The target is a DUF1465 family protein from Sphingomonas.

Target sequence: MHRHLIESVYSEAMVLADEMRHYCEHQSPIDAAHLDPMTGVLLSCESLRLTTRLMHLLAWLLGHRAWAAGEVDSGPGRLPALPETSDSVRLRLPDAARALIAIGEALYRRAGALDVAMIAGPRPASPARALQQRLAVDLRG

Starting nanobody, numbered sequentially along the chain: QVQLVESGGGLVQAGGSLRLSCAASGSIANAYRVGWYRQAPGKQRELVAAIILGDYTYYADSVKGRFTLSRDNAKNTVYLQMNSLKPEDTAVYYCNVRDKGEYWGQGTQVTVSS

The two are predicted to dock like this:
């Protein structure tokens, strides 16, 4: 049931992207005002890293959705490997930022596991093509 | 489509405690985010605490260690336990739920006197 898993991760990624935008617009300035300047820079860098992770994740997910809809003949390429934020950096960040980073990394790990599973398993045709193949088999039988 | 009703607000002396409740008219078990925001007079609405994707709870730095967010999915209810209240916590507190839509309660007033 890879399609259901893709849609689930996509929905969560879209929610996370919106929560990240909301954080950056409304809470990040409040958190940053209570940080020393070096930690404030670190927060900005880690926010950019999370944004980049989400961009890769969403591009990969949209590729699978386009394939499932029959809009393209093949799925996306491999999901890129991206380093996770170290514990020493993470523990210096405000709780809200740590939570968003953790969610983004967890979603990326789920997408990565799905990426591996799709390569290791039988290569599925698009949903439309798979239905056509089932009908052809039934008619022969 | 989800209606949210807050209760538990009121007047309390500094150092006191209040427990806010938010009853939802529908299931919140699969909500993308459940939590509480607050708005003091003349200020923007700000995040107090939230549970995101059912797994991740976070708090604004100003309330961390004093407030505890919890939920009871069987009762479709979200709770905010507020301890060691300060005059700075005076605000209207709003319950917030997101799934595909975003829903807000009408708010409950919390006033902390010094």
């Amino acid at each position: 049931m890879h399609r259901h898993l893709i849609e689930s991760v996509y929905s969560e990624a879209m929610v996370l992207a919106d929560e990240m935008r909301h954080y950056c617009e409304h809470q990040s300035p409040i958190d940053a005002a209570h940080l020393d300047p070096m930690t404030g820079v670190l927060l900005s860098c880690e926010s950019l890293r999370l944004t980049t992770r989400l961009m890769h994740l969403l591009a990969w997910l949209l590729g699978h959705r386009a394939w499932a809809a029959g809009e393209v003949d093949s799925g996306p390429g491999r999901l890129p490997a991206l380093p996770e934020t170290s514990d020493s950096v993470r523990l210096r960040l405000p709780d809200a930022a740590r939570a968003l980073i953790a969610i983004g990394e967890a979603l990326y790990r789920r997408a990565g596991a799905l990426d591996v599973a799709m390569i290791a398993g039988p290569r599925p045709a698009s949903p439309a093509r798979a239905l056509q193949q089932r009908l052809a088999v039934d008619l022969r039988g | 489509q989800v209606q949210l009703v807050e209760s538990g607000g009121g007047l309390v002396q500094a150092g006191g405690s209040l427990r806010l409740s938010c009853a939802a008219s529908g299931s919140i078990a699969n909500a993308y985010r459940v939590g509480w925001y607050r708005q003091a007079p003349g200020k923007q609405r700000e995040l107090v605490a939230a549970i995101i994707l059912g797994d991740y709870t976070y708090y604004a730095d100003s309330v961390k260690g004093r407030f505890t967010l919890s939920r009871d999915n069987a009762k479709n209810t979200v709770y905010l336990q507020m301890n060691s209240l300060k005059p700075e916590d005076t605000a209207v507190y709003y319950c917030n739920v997101r799934d595909k839509g975003e829903y807000w309660g009408q708010g409950t007033q919390v006033t902390v006197s010094s």

All structures and binding effects described here are predictions from modelled interfaces, not measurements.

## Mutant 1: Tyr32Phe

The nanobody's Tyr32, in CDR1, rests against target Val15, and Tyr32Phe removes its hydroxyl. Computed against the starting design, the mutation is negative for binding.

The mutant cannot be placed reliably on the target. Phenylalanine keeps the ring, so the loss suggests that a polar group is useful here, close to the target's acidic residues. The starting design remains the current lead.

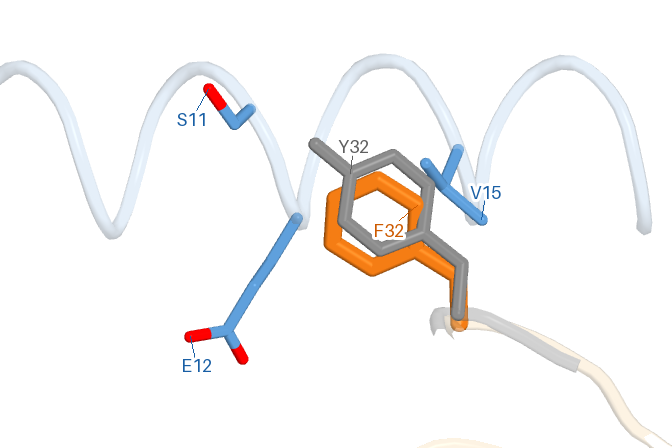
Tyr32Phe overlaid on the earlier pose near target Ser11, Glu12 and Val15, with the old side chain gray, the new one orange and target residues blue. Each close-up shows one of several predicted models, with close polar atoms joined by dashes; the description keeps to bonds found in a majority of the models.

## Mutant 2: Arg33Leu, Leu53Phe, Tyr56Phe

In CDR1, Arg33 forms a salt bridge with target Glu19. In CDR2, Leu53 touches target Glu12 and Ile103, and Tyr56 lies against target Ala102 and Ile103. With Arg33Leu, Leu53Phe and Tyr56Phe together, predicted binding is worse than for the current lead.

No dependable binding mode emerges. Leucine cannot form the salt bridge, but the added bulk at 53 or the missing hydroxyl at 56 could also contribute.

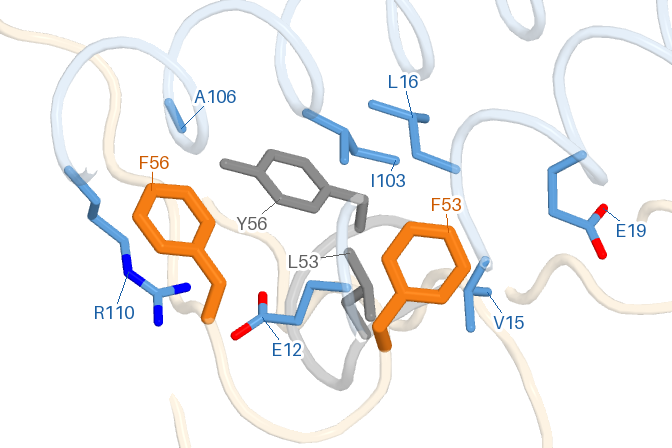
Leu53Phe and Tyr56Phe with target Glu12, Val15, Leu16, Glu19, Ile103 and Arg110.

## Mutant 3: Leu53Tyr

Leu53Tyr puts an aromatic ring in place of the leucine that meets target Glu12 and Ile103. The mutation is predicted to compromise affinity.

The modelled complex is too uncertain to show new contacts. A large, rigid ring may fit poorly where a smaller aliphatic side chain bridges two target helices.

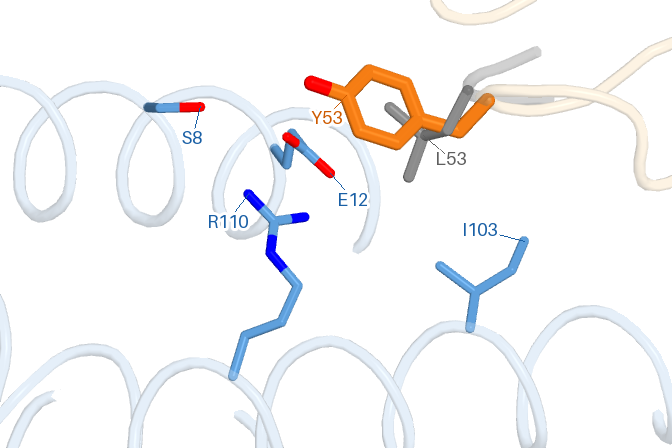
Leu53Tyr overlaid on the earlier pose near target Ser8, Glu12, Ile103 and Arg110.

## Mutant 4: Tyr56Leu

Tyr56 covers target Ala102 and Ile103, and Tyr56Leu offers them an aliphatic side chain instead. Binding is expected to decrease relative to the current lead.

The mutant finds no convincing position on the target. Hydrophobicity alone seems insufficient, perhaps because a broad, flat ring covers this helix surface better.

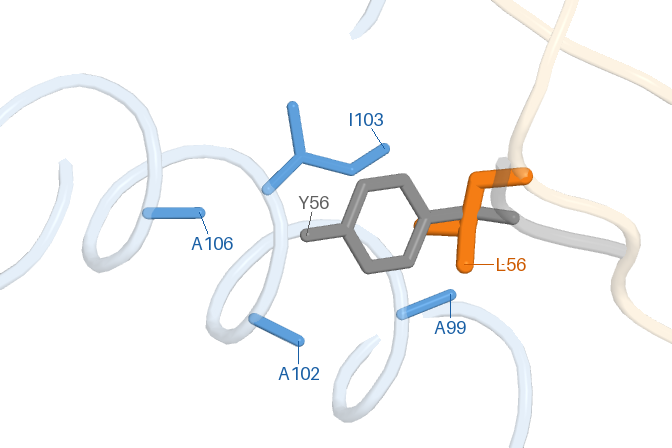
Tyr56Leu with target Ala99, Ala102, Ile103 and Ala106.

## Mutant 5: Tyr56Ser

Tyr56Ser keeps a hydroxyl but removes the ring that lies against target Ala102 and Ile103. Compared with the current lead, the computed effect on binding is negative.

Its placement is again unresolved. Serine is probably too short and polar to cover that nonpolar patch.

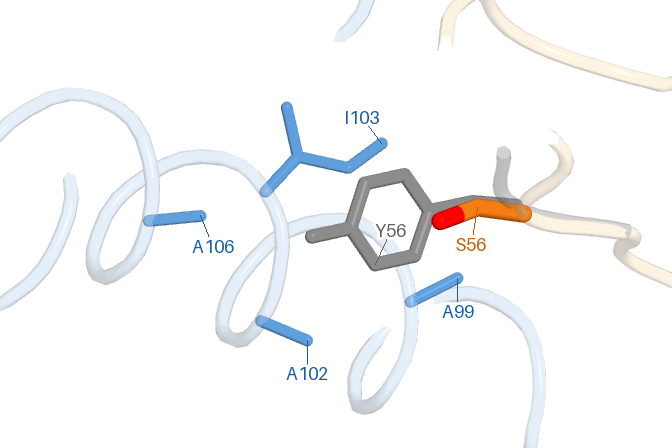
Tyr56Ser overlaid on the earlier pose near target Ala99, Ala102, Ile103 and Ala106.

## Mutant 6: Arg33Gln

Arg33 both leans on target Glu19 and pairs with its charge; Arg33Gln makes the position neutral. The mutant's predicted binding is judged far worse than the current lead's.

No trustworthy complex results. Glutamine can donate hydrogen bonds, but it is shorter and cannot form a salt bridge, which suggests that arginine's charge and reach matter.

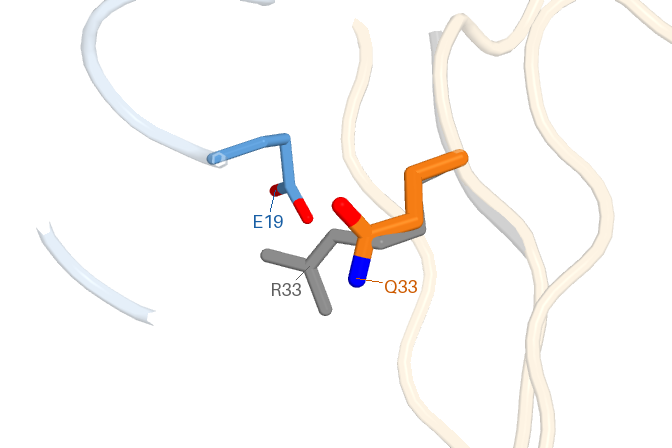
Arg33Gln overlaid on the earlier pose beside target Glu19.

## Mutant 7: Tyr32Asn, Tyr58Glu, Arg98Val

Tyr32 touches target Val15, and Tyr58 in CDR2 touches target Asp95 and Ala96. The nanobody's Arg98, in CDR3, forms salt bridges with target Asp18 and Glu19. Together, Tyr32Asn, Tyr58Glu and Arg98Val are predicted to compromise affinity severely.

The binding geometry becomes uncertain. Removing a positive charge and adding a negative one plausibly suits this acidic surface poorly, although no single mutation can be blamed.

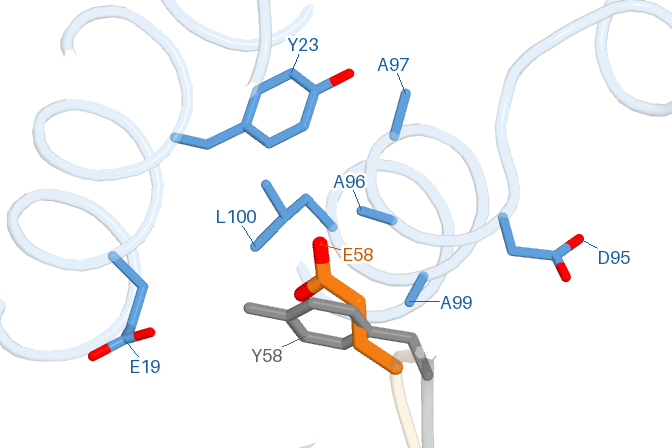
Tyr58Glu overlaid on the earlier pose near target Glu19, Tyr23, Asp95, Ala96, Ala99 and Leu100.

## Mutant 8: Leu53Ile, Gly54Lys, Tyr58Met

Leu53Ile, Gly54Lys and Tyr58Met all lie in CDR2. Leu53 meets target Glu12 and Ile103, Gly54 has no consistent partner, and Tyr58 meets target Asp95 and Ala96. Binding is expected to increase greatly, and this mutant becomes the current lead.

Ile53 keeps the leucine's partners and adds target Val15 and Leu16. Lys54 forms a salt bridge with target Glu12, despite sitting near the positive target Arg110, and Met58 rests on target Ala96. Elsewhere, the nanobody's Leu47 gains contact and a backbone hydrogen bond with target Gln27, and its Ile52 reaches target Glu19, while its Arg98 loses the Glu19 salt bridge. Better nonpolar fit and the new charge pair may both help, but the credit cannot be divided.

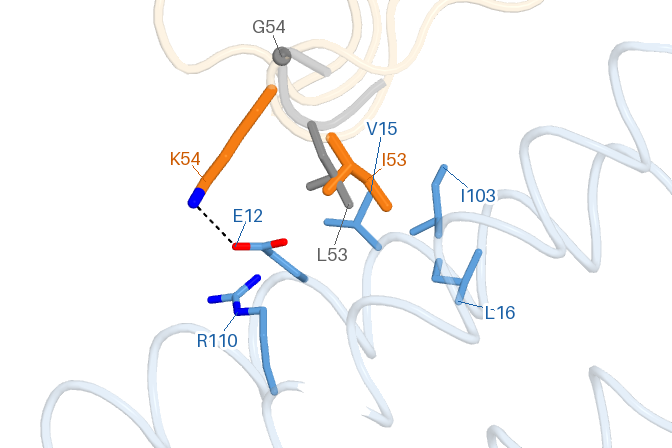
Leu53Ile and Gly54Lys with target Glu12, Val15, Leu16, Ile103 and Arg110.

## Mutant 9: Met58Gly

Met58Gly removes the side chain that rests on target Ala96. Computed against the current lead, it is negative for binding.

Gly58 only grazes target Asp95. The nanobody's Asp61 loses its hold on target Pro94 and the Asp95 backbone, and Ile52 leaves target Glu19. The nanobody's Tyr32 and Arg98 gain contacts around target Glu19 and His22, apparently without compensating. A side chain at 58 probably helps seat this edge of the interface.

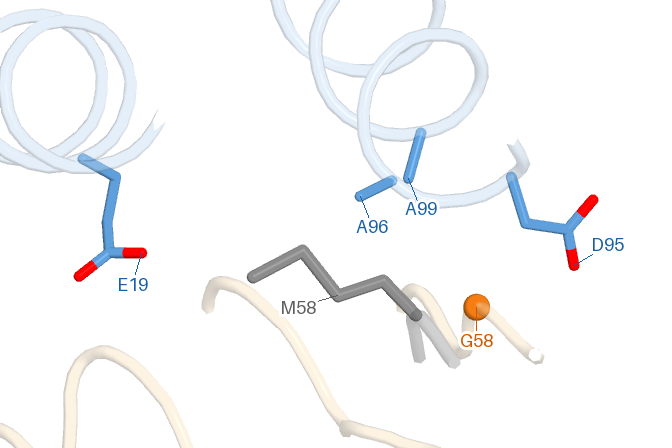
Met58Gly with target Glu19, Asp95, Ala96 and Ala99.

## Mutant 10: Arg98Ile

The nanobody's Arg98 pairs with target Asp18 while lying near the like charge of target Arg21. When Arg98Ile is set against the current lead, its predicted binding is far worse.

The mutant has no well-defined place on the target. The salt bridge seems to be worth much more than any relief from repulsion, and isoleucine offers a carboxylate nothing in return.

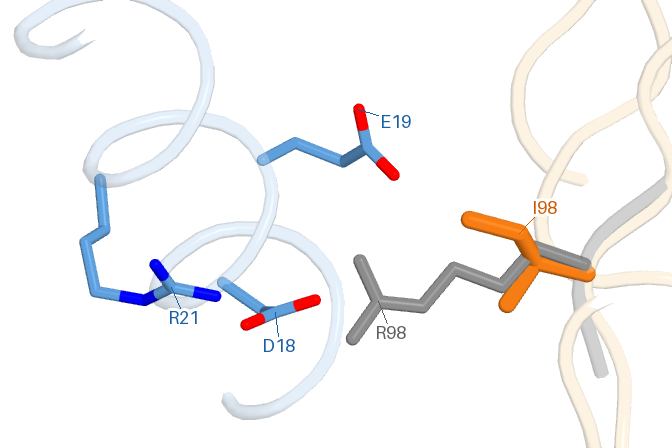
Arg98Ile overlaid on the earlier pose near target Asp18, Glu19 and Arg21.

## Mutant 11: Tyr32Gln

Tyr32Gln replaces the ring that touches target Val15 with a flexible amide. The mutation is predicted to boost affinity and is carried forward in the current lead.

Gln32 keeps the Val15 contact, lies along target Glu19 and forms hydrogen bonds with target Asp18 and Glu19. It seems suited to this mixed surface, with methylenes for the valine and an amide for the carboxylates. Phenylalanine, which fared worse here, has no such donor.

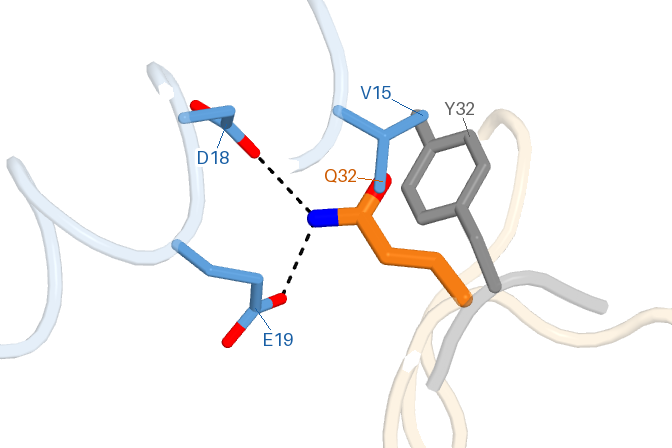
Tyr32Gln with target Val15, Asp18 and Glu19.

## Mutant 12: Gln32Tyr, Val34Met, Lys54Pro

Gln32 engages target Val15, Asp18 and Glu19, Val34 in CDR1 has no regular target contact, and Lys54 pairs with target Glu12. With Gln32Tyr, Val34Met and Lys54Pro combined, binding is expected to fall far below that of the current lead.

No reliable arrangement is found. Reversing the favorable glutamine mutation probably costs something, while proline removes a charge and may distort CDR2. The part played by Met34 is unknown.

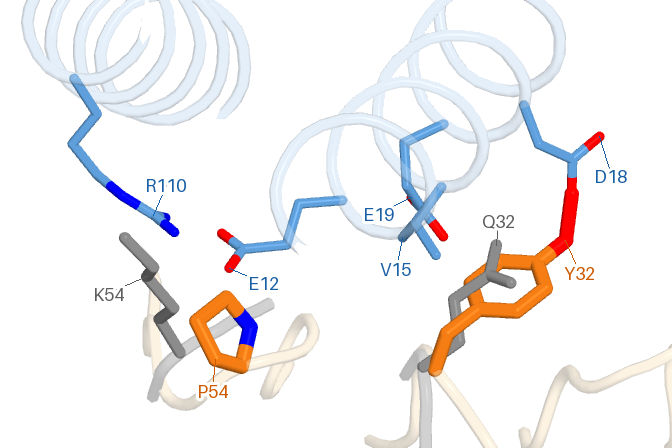
Gln32Tyr and Lys54Pro with target Glu12, Val15, Asp18, Glu19 and Arg110.

## Mutant 13: Tyr56His

In the current lead, Tyr56 lies against target Ile103, and Tyr56His gives it a smaller, more polar ring. The computed effect on binding is strongly negative.

His56 still touches Ile103, but the nanobody's Gln32 loses its hydrogen bonds to target Asp18 and Glu19, along with its packing against Glu19. The smaller ring may alter how the whole nanobody sits, though the local contacts do not explain so large a loss.

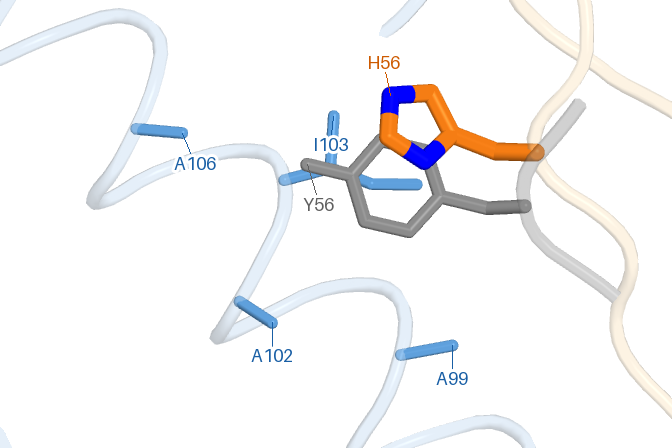
Tyr56His with target Ala99, Ala102, Ile103 and Ala106.

## Mutant 14: Arg33Lys

Arg33 now touches target His22 as well as pairing with target Glu19. Arg33Lys keeps the positive charge, and its predicted binding is judged worse than the current lead's.

Lys33 retains the salt bridge but loses His22, and neighboring Gln32 loses its hydrogen bonds. The nanobody's Met58 gains target Leu100 and its Arg98 regains target Glu19, seemingly too little to make up the difference. Arginine's longer reach and flat guanidinium group probably contribute beyond charge alone.

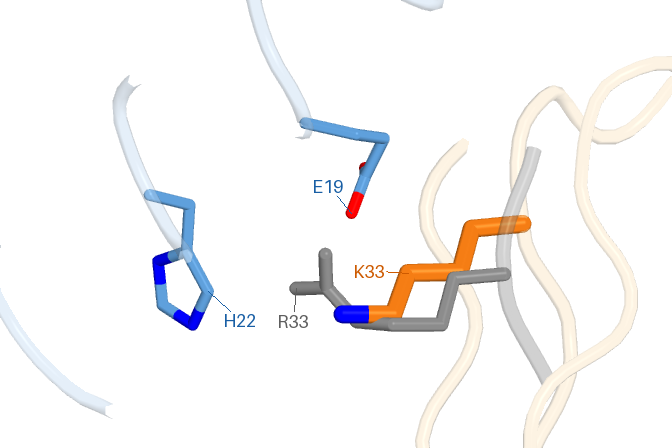
Arg33Lys with target Glu19 and His22.

## Mutant 15: Ile53Leu

Ile53 contacts target Val15, Leu16 and Ile103, and Ile53Leu restores the starting residue. The mutation is predicted to raise affinity, making this mutant the current lead.

Leu53 settles against target Glu12 and Val15. Met58 extends to target Ala99 and Leu100, while the nanobody's Glu46 loses target Ile30. Moving the side-chain branch away from the backbone may let CDR2 sit better. The result also suggests that mutant 8 owed its gain to Lys54, Met58 or both.

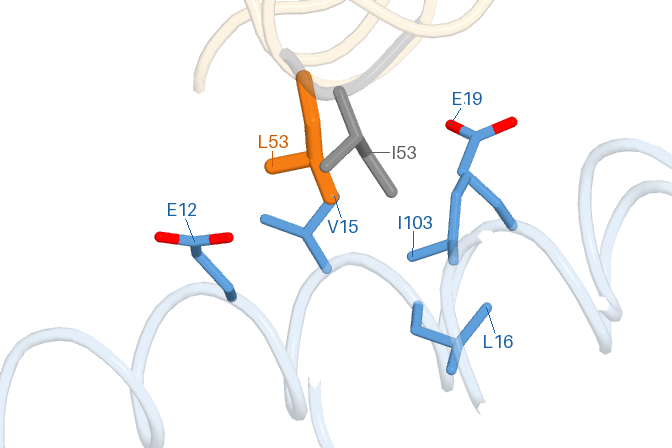
Ile53Leu with target Glu12, Val15, Leu16, Glu19 and Ile103.

## Mutant 16: Tyr56His

Tyr56His now comes in the Leu53 background, where Tyr56 covers both target Ala102 and Ile103. Binding is expected to decrease sharply relative to the current lead.

His56 keeps only Ile103, and the nanobody's framework Tyr37 loses its hydrogen bond to target His22. Along with the leucine and serine results, this suggests that the position needs a large aromatic surface.

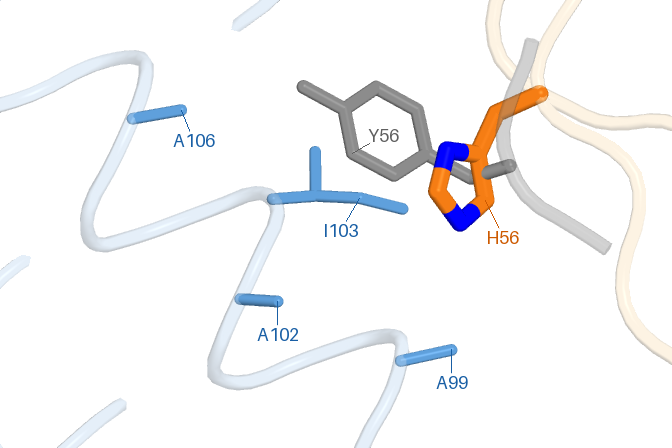
Tyr56His with target Ala99, Ala102, Ile103 and Ala106.

## Mutant 17: Met58Val

Met58 spans target Ala96, Ala99 and Leu100, and Met58Val shortens and branches it. Computed against the current lead, the mutation is strongly negative for binding.

Val58 reaches only Ala99, and Tyr56 loses target Ala102, although Gln32 gains packing against target Asp18. Like glycine, valine probably lacks the length to fill this nonpolar site.

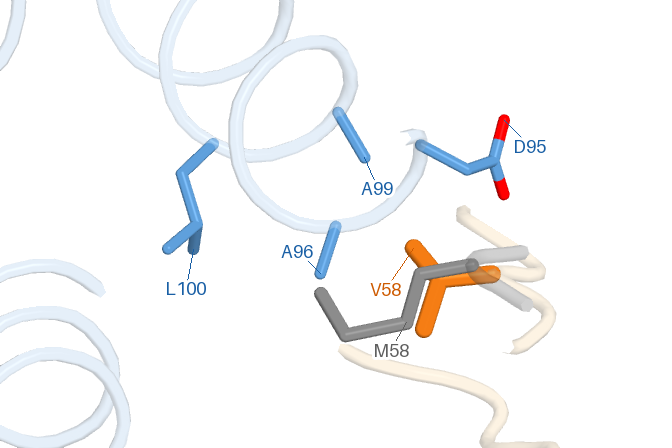
Met58Val with target Asp95, Ala96, Ala99 and Leu100.

## Mutant 18: Leu53Tyr

Leu53Tyr is applied to the current lead, in which Leu53 touches target Glu12 and Val15. The mutant's predicted binding is judged far worse.

As in the starting background, the complex cannot be modelled with confidence. The repeated result suggests that there is too little room for an aromatic ring here.

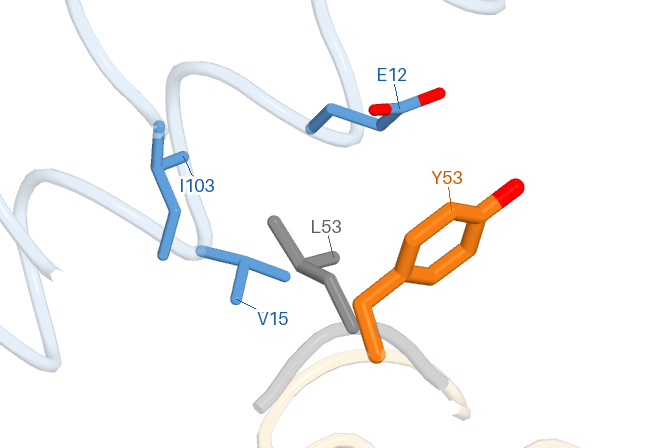
Leu53Tyr overlaid on the earlier pose near target Glu12, Val15 and Ile103.

## The final design

The best design overall is mutant 15, which differs from the start by Tyr32Gln, Gly54Lys and Tyr58Met. Its interface is modelled with confidence, and it is predicted to bind far better than the starting nanobody.

Final sequence: QVQLVESGGGLVQAGGSLRLSCAASGSIANAQRVGWYRQAPGKQRELVAAIILKDYTMYADSVKGRFTLSRDNAKNTVYLQMNSLKPEDTAVYYCNVRDKGEYWGQGTQVTVSS

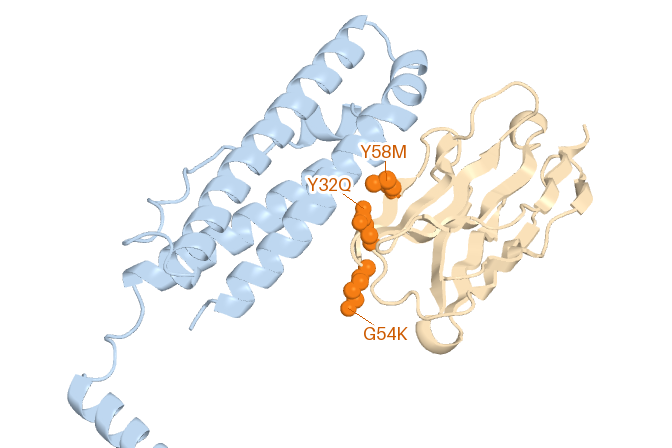
The final complex, with the target pale blue, the nanobody pale orange and the side chains that differ from the start as orange spheres.

At the target's acidic Asp18 and Glu19, the predictions favor positive charges and hydrogen-bond donors: arginine at nanobody positions 33 and 98, and glutamine at 32. Along the target's nonpolar stretch from Ala96 to Ile103, they favor a long, flexible methionine at 58 and tyrosine at 56. Leucine at 53 suits the space beside target Glu12 and Val15. Lys54 is retained, but its benefit is never isolated, and its salt bridge is not among the final contacts.

Unmutated nanobody residues complete the modelled interface. Tyr37 and Leu47 hydrogen-bond to target His22 and Gln27 respectively, Ile52 touches target Glu19 and Ile103, and Tyr59, Asp61 and Lys64 gather around target Asp95.

The predictions disfavor replacing either arginine, even with lysine at 33. They also argue against phenylalanine at 32, an aromatic ring at 53, a smaller side chain at 56 and a short one at 58.